The target is glutamate racemase from Peptoniphilus: MAKIGIFDSGVGGVSVLKELLKVLPDEEYIYYCDQKNLPYGEKTPGEIRNLTKTSFNFIDRQNVDMVVIACNTATANAERYLKAIFGFPIFGIIRSGISEIVKATKNNKILIIATESTVENGIYQEKIKSLVPNADVRAKGCSNLVRAVEDGHIDDELAVQVVKEYLEEYRDFEFDTLVLGCTHFPLARPAIEKVLEEMDKEVTIVDPAKSLAETVSEFLQDRDFENKRSGIKLYTSHSSNDLSKMVKSILNMDCNEEEINEEDYKD

The starting design is a 79-residue minibinder: RDPREVLKEFLDYIVEILPDDPEADKLFDIVLDAVDFDDDDLYDFFQDLDPDEIKRMDREELLKLAKELAAFVEEAKKR

The site comprises two mainly helical stretches of the target, Thr44 to Lys53 and Arg80 to Ile85. From the binder's first helix, Lys8 rests on target Ile85, Leu11 on Tyr81, and Val15 on Arg49, Asn50 and Tyr81. Binder Asp12 forms a salt bridge with target Lys53 and a hydrogen bond to Tyr81, and binder Pro19, in the following loop, meets target Glu47 and Asn50.

From the binder's second helix, Phe28 lies against target Arg49 and Tyr81, and Leu32 against Arg80 and Tyr81. Binder Asp25 and Asp29 pair with target Arg49, and binder Asp33 with target Arg80. All structures and outcomes here are computed, and none has been confirmed by experiment.

## Step 1: Leu32Phe

The predicted outcome of Leu32Phe for engagement of the target is a large loss. In the parent, the best design so far, binder Leu32 sits against target Arg80 and Tyr81. The variant cannot be placed reliably on the target, which suggests that a larger, rigid ring fits this space poorly.

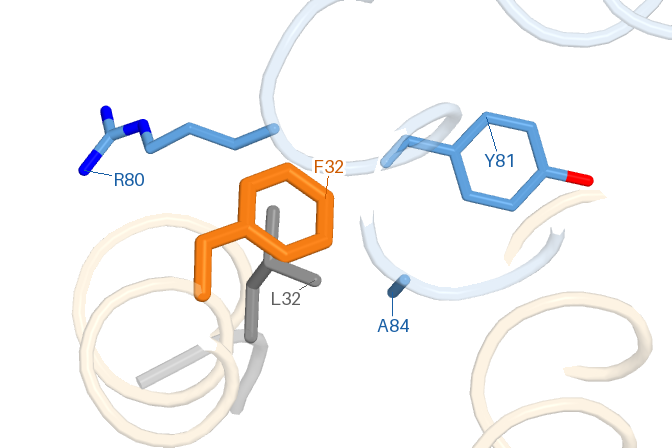
Leu32Phe beside target Arg80, Tyr81 and Ala84, with the old side chain in gray, the new one in orange and target residues in blue. Throughout, dashed lines are the polar contacts of just the one model drawn; a bond that most other predictions lack is treated as absent in the text.

## Step 2: Leu32Ala

Of the parent and the Leu32Ala variant, the parent is by far the better predicted binder. The binding arrangement is again uncertain. Alanine is probably too short to cover target Arg80 and Tyr81, and together with the phenylalanine result this points to a need for leucine's size and shape.

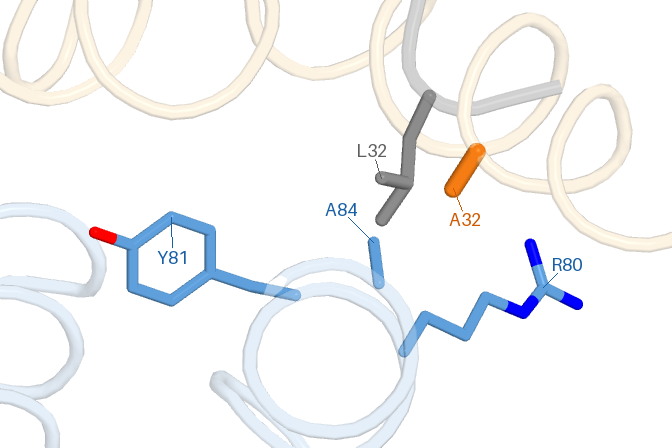
Leu32Ala with target Arg80, Tyr81 and Ala84.

## Step 3: Phe28Tyr + Asp29Trp

For Phe28Tyr + Asp29Trp, the computed binding verdict is strongly unfavorable. In the parent's second helix, Phe28 contacts target Arg49 and Tyr81, while Asp29 offsets the charge of that arginine. The variant yields no dependable complex. The added hydroxyl, the bulky indole or the missing charge could each be responsible.

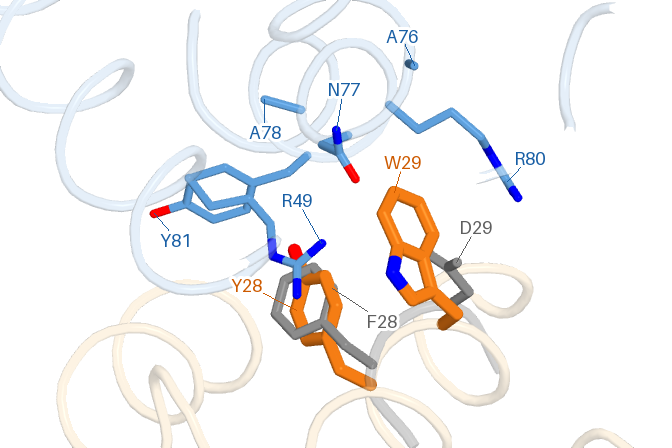
Phe28Tyr + Asp29Trp among target residues including Arg49, Arg80 and Tyr81.

## Step 4: Ala76Gln

The outcome of Ala76Gln for modelled engagement is an improvement, and the variant becomes the parent. Position 76 lies in the binder's fifth helix, where neither alanine nor glutamine makes lasting contact with the target. The contacts do not explain the gain.

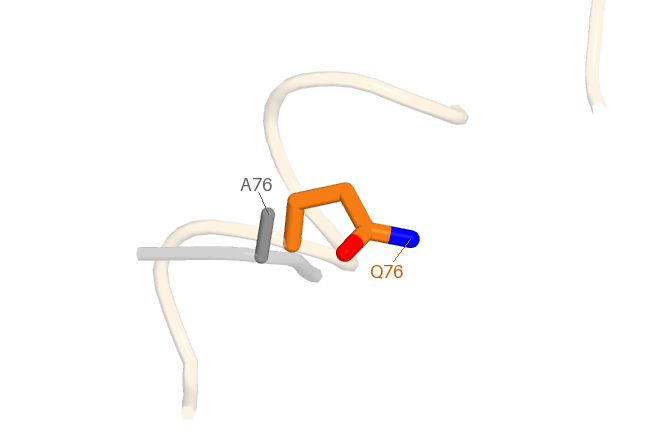
Ala76Gln, with no target residue near enough to be drawn.

## Step 5: Leu11Pro + Asp20Ala

Between the parent and the Leu11Pro + Asp20Ala variant, the parent is expected to bind far better. Binder Leu11 only grazes target Tyr81, Ala84 and Ile85, and binder Asp20 sits in a loop near the similarly charged target Glu47. No convincing placement emerges for the variant. Proline lacks a backbone amide hydrogen and may disrupt the first helix, outweighing any relief of charge repulsion, although the mutations are not separated here.

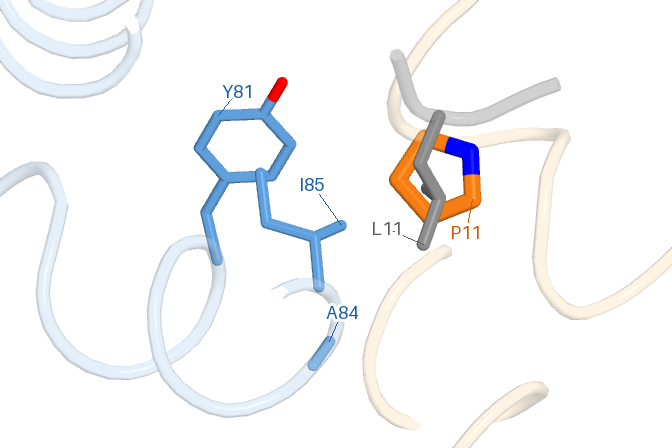
Leu11Pro with target Tyr81, Ala84 and Ile85.

## Step 6: Asp33Trp

For Asp33Trp, the verdict on predicted binding is strongly unfavorable. Tryptophan lies against target Arg80 but cannot keep the aspartate's salt bridge. Binder Asp36 now pairs with that arginine and binder Leu11 settles on target Tyr81, while target Asn50 loses its hydrogen bond to the binder's Val15 backbone and its contact with binder Pro19. The new contacts apparently do not make up for a well-placed carboxylate and the hold on Asn50.

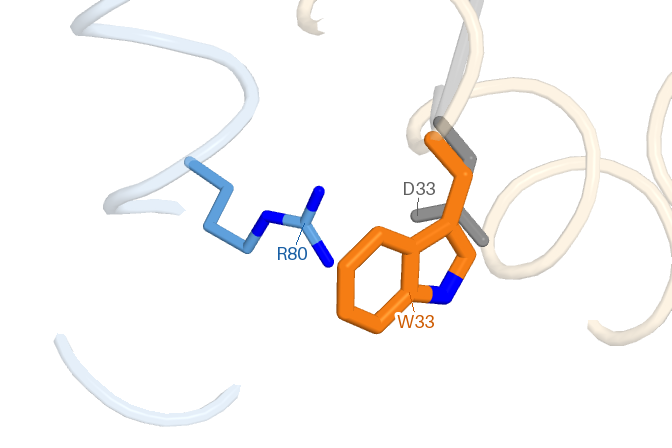
Asp33Trp beside target Arg80.

## Step 7: Val15Ala + Val35Phe

Val15Ala + Val35Phe brings a large loss in predicted engagement. Binder Val15 nestles among target Arg49, Asn50 and Tyr81, whereas binder Val35, in the second helix, only brushes target Ala84. The variant has no well-defined position on the target. Alanine may leave a central gap, or phenylalanine may crowd the edge.

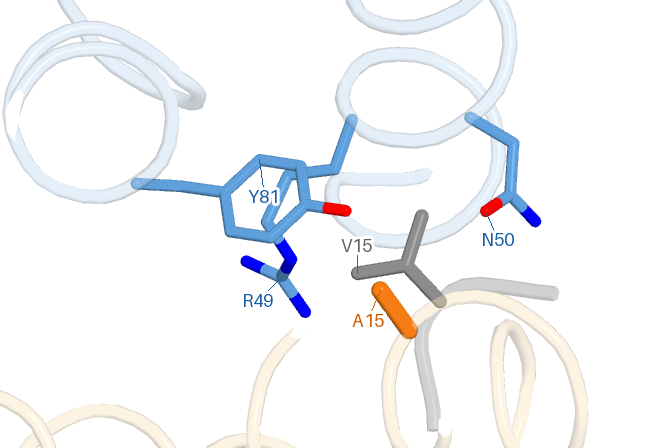
Val15Ala with target Arg49, Asn50 and Tyr81.

## Step 8: Asp12Met

Of the parent and the Asp12Met variant, neither is clearly the better predicted binder, so the parent stays. Methionine gives up the salt bridge to target Lys53 and the hydrogen bond to Tyr81, lying instead along Lys53 and keeping contact with Ile85. Binder Leu11 gains contact with target Tyr81, while the binder's Val15 backbone and Pro19 lose their links to target Asn50. Nonpolar packing may roughly offset these losses, and the salt bridge appears dispensable.

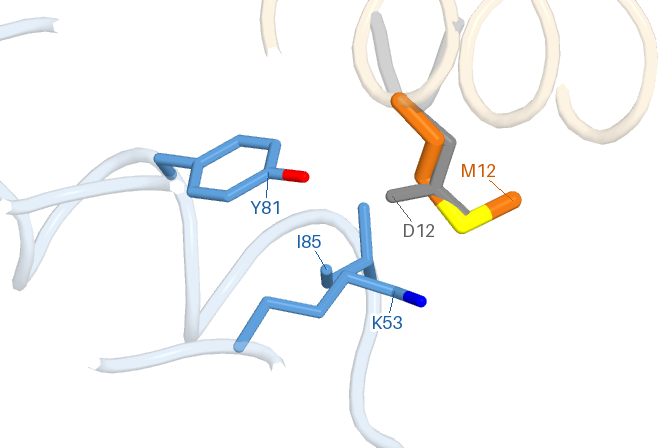
Asp12Met with target Lys53, Tyr81 and Ile85.

## Step 9: Glu16Asn

For Glu16Asn, the modelled binding verdict is unfavorable. Glu16, in the binder's first helix, makes only marginal contact with target Asn50 and Asp267. The shorter, neutral asparagine forms a hydrogen bond to Asn50, so the contacts do not account for the decline. An added hydrogen bond need not improve a design.

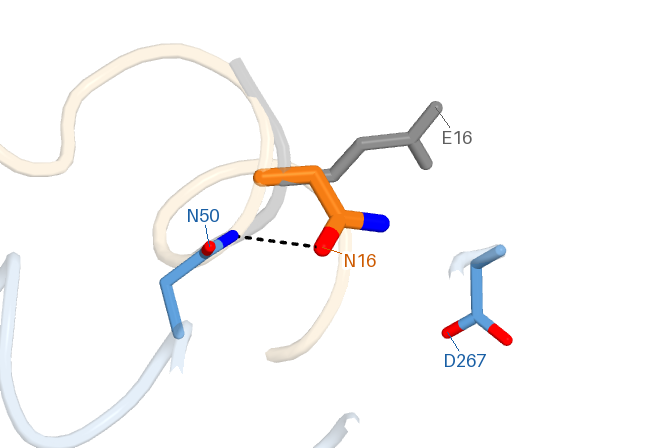
Glu16Asn with target Asn50 and Asp267.

## Step 10: Leu11Phe

The computed outcome of Leu11Phe for engagement of the target is a large loss. The light contact of binder Leu11 with target Tyr81, Ala84 and Ile85 might seem to leave room for a larger side chain, yet the variant cannot be positioned with confidence. Leucine may help support the binder's own helices, or the space may not suit a ring.

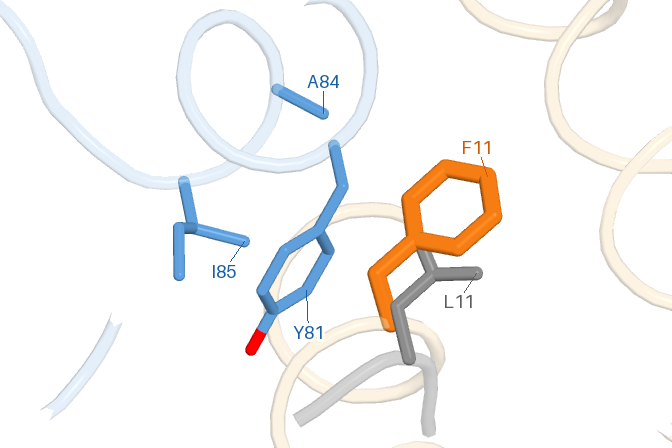
Leu11Phe with target Tyr81, Ala84 and Ile85.

## Step 11: Asp12Glu + Val15Tyr

Of the parent and the Asp12Glu + Val15Tyr variant, the parent is predicted to bind far better. The variant gives no trustworthy arrangement. Glutamate keeps the charge facing target Lys53 but extends its reach, and tyrosine puts a large ring where valine fits against target Arg49, Asn50 and Tyr81. Crowding at binder position 15 is plausible, though the glutamate may also contribute.

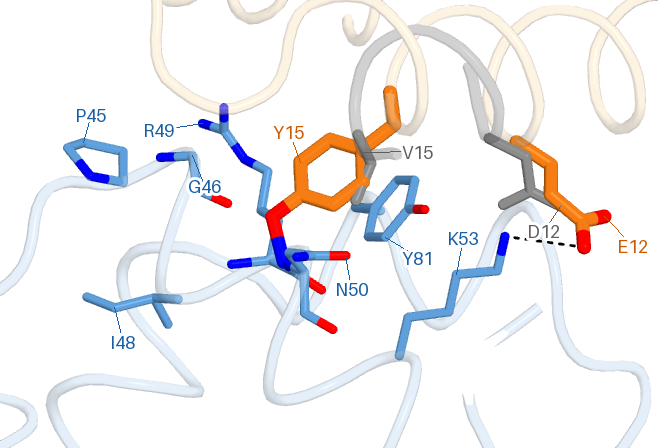
Asp12Glu + Val15Tyr among target residues including Arg49, Asn50, Lys53 and Tyr81.

## Step 12: Arg1Gln + Asp25Asn

For Arg1Gln + Asp25Asn, the predicted binding verdict is favorable, and both mutations join Ala76Gln in the parent. Binder position 1 has no persistent target contact before or after. In the binder's second helix, Asn25 keeps the aspartate's contact with target Pro45 and its hydrogen bond to the Gly46 backbone, but gives up the salt bridge to Arg49. Binder Pro19 also loses contact with target Asn50.

A neutral amide can both donate and accept hydrogen bonds and is easier to shield from water than a carboxylate, which may suit a position so near the target backbone. The gain cannot, however, be assigned to either mutation alone.

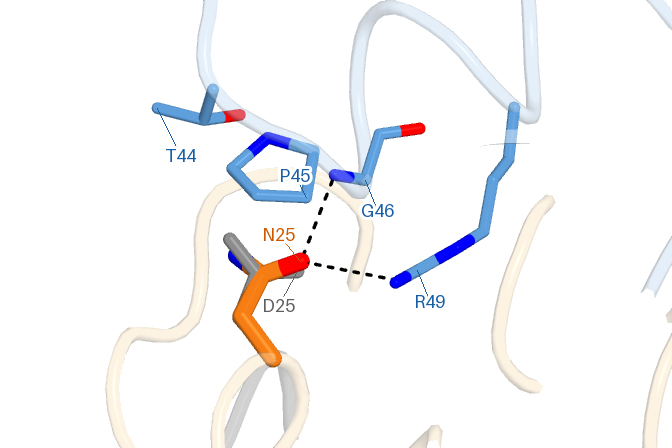
Asp25Asn with target Thr44, Pro45, Gly46 and Arg49.

## Step 13: Val15Gln + Phe28Val

The outcome of Val15Gln + Phe28Val is a large loss in expected engagement. Binder Gln15 adds hydrogen bonds to target Arg49 and the Gly46 backbone, and keeps its backbone bond to target Asn50 without packing against it. Binder Val28 still touches target Arg49 but no longer reaches Tyr81.

Elsewhere, binder Asp36 pairs with target Arg80, binder Asp12 is no longer near target Asp267, and the backbone hydrogen bond between binder Pro19 and target Glu47 disappears. The added polar contacts seem a poor substitute for close nonpolar packing, though either mutation could dominate.

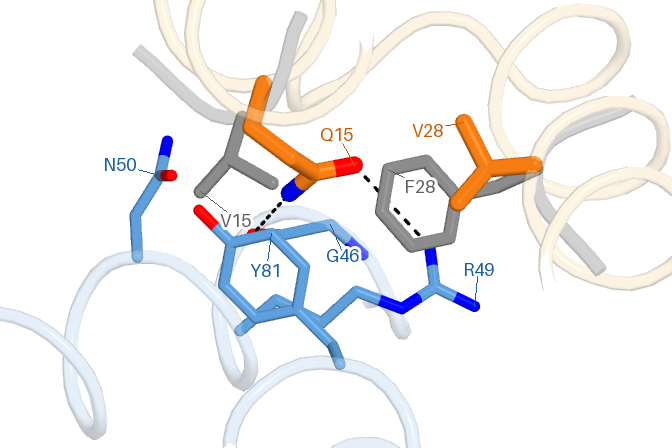
Val15Gln + Phe28Val with target Gly46, Arg49, Asn50 and Tyr81.

## Step 14: Leu11Trp + Val15Met

Between the parent and the Leu11Trp + Val15Met variant, the parent is much the better binder in the predictions. Binder Leu11 and Val15, a helical turn apart, both lie against target Tyr81 in this parent. Enlarging them together leaves the complex poorly defined, possibly because they overfill the space around that ring.

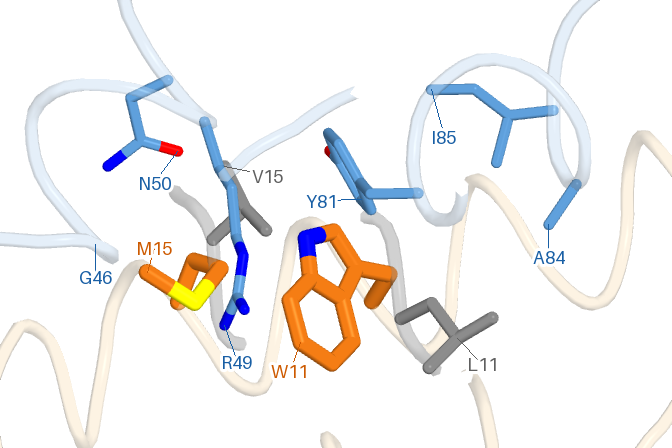
Leu11Trp + Val15Met among target residues including Arg49, Asn50, Tyr81 and Ile85.

## Step 15: Asp12Asn + Phe37Leu

For Asp12Asn + Phe37Leu, the computed binding verdict is favorable, and both mutations are carried forward. Binder Asn12 retains the hydrogen bond to target Tyr81 and the contact with Ile85. It sheds both the salt bridge to target Lys53 and a negative charge close to target Asp267. Binder Asp29 switches its salt bridge from target Arg49 to Arg80.

Asparagine may relieve repulsion while preserving the hydrogen bond that methionine loses in step 8. Binder position 37, in a loop, has no regular target contact with either side chain, but an indirect contribution cannot be excluded.

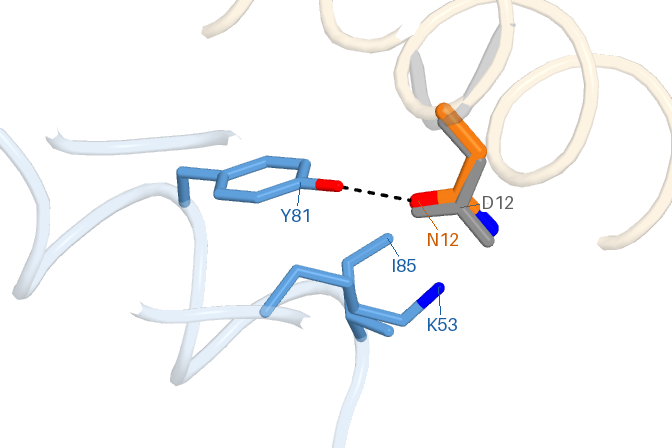
Asp12Asn with target Lys53, Tyr81 and Ile85.

## Step 16: Asn25Arg

The predicted outcome of Asn25Arg for engagement is a large loss. In the current parent, Asn25 touches target Pro45 and forms hydrogen bonds to Arg49 and the Gly46 backbone. Arginine keeps only the Pro45 contact.

Binder Asn12 leaves target Tyr81 and Ile85 for hydrogen bonds with Lys53 and Asp267. The binder's backbone gains a bond from Leu11 to target Tyr81 and loses one from Pro19 to target Thr44. A long, positive side chain near target Arg49 probably pushes the interface out of register.

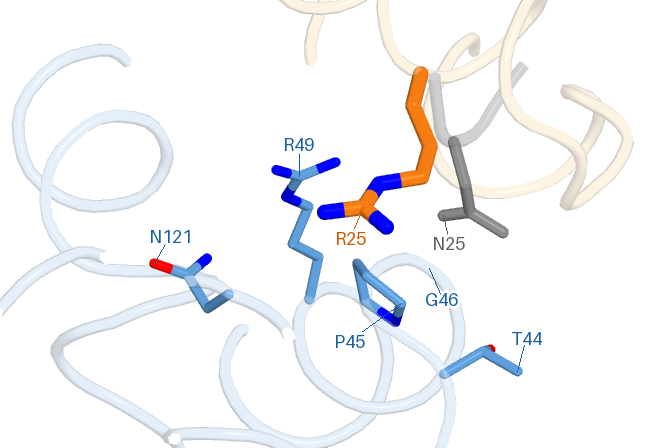
Asn25Arg with target Thr44, Pro45, Gly46, Arg49 and Asn121.

## The resulting design

The best design is the one from step 15, which carries Arg1Gln + Asp12Asn + Asp25Asn + Phe37Leu + Ala76Gln. It is predicted to bind far better than the starting design, and its interface is modelled with confidence.

Its sequence is: QDPREVLKEFLNYIVEILPDDPEANKLFDIVLDAVDLDDDDLYDFFQDLDPDEIKRMDREELLKLAKELAAFVEEQKKR

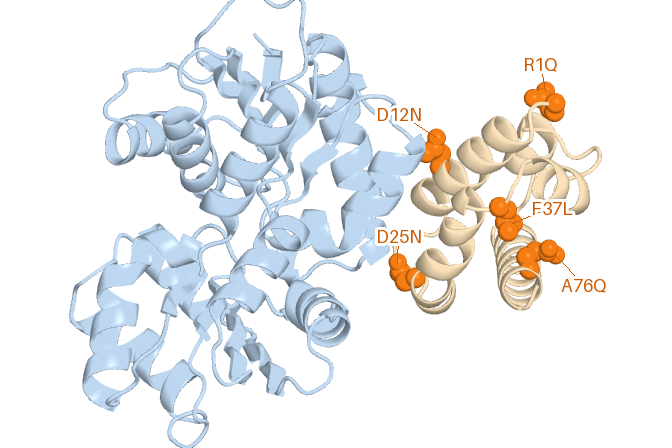
The final complex, with the target in pale blue, the binder in pale orange and side chains that differ from the start as orange spheres.

## What the target wants from a binder

The predictions favor a closely fitted nonpolar core around target Tyr81 and the neighboring Arg49 and Arg80. The binder supplies it with compact Val15, aromatic Phe28 and medium-sized Leu32, with Leu11 alongside. The evidence is direct for the leucines, whereas positions 15 and 28 change only in paired mutations.

Around this core, the favored design has small, neutral amides: binder Asn12 bonds to target Tyr81, and binder Asn25 to target Arg49 and the Gly46 backbone. Each arrives with a second mutation, so its own benefit is inferred. Acidic side chains at binder positions 29 and 33 pair with target Arg80. At the edges, binder Lys8 covers target Ile85, and binder Pro19 lies against target Gly46 and Glu47, with backbone hydrogen bonds to Thr44 and Glu47.

The predictions disfavor phenylalanine at binder position 11 or 32, alanine at 32, asparagine at 16, arginine at 25 and tryptophan at 33. They also disfavor the combinations that put proline in the first helix or replace Val15 or Phe28. Overall, they favor keeping the core's shape and making conservative polar changes beside it over adding bulk.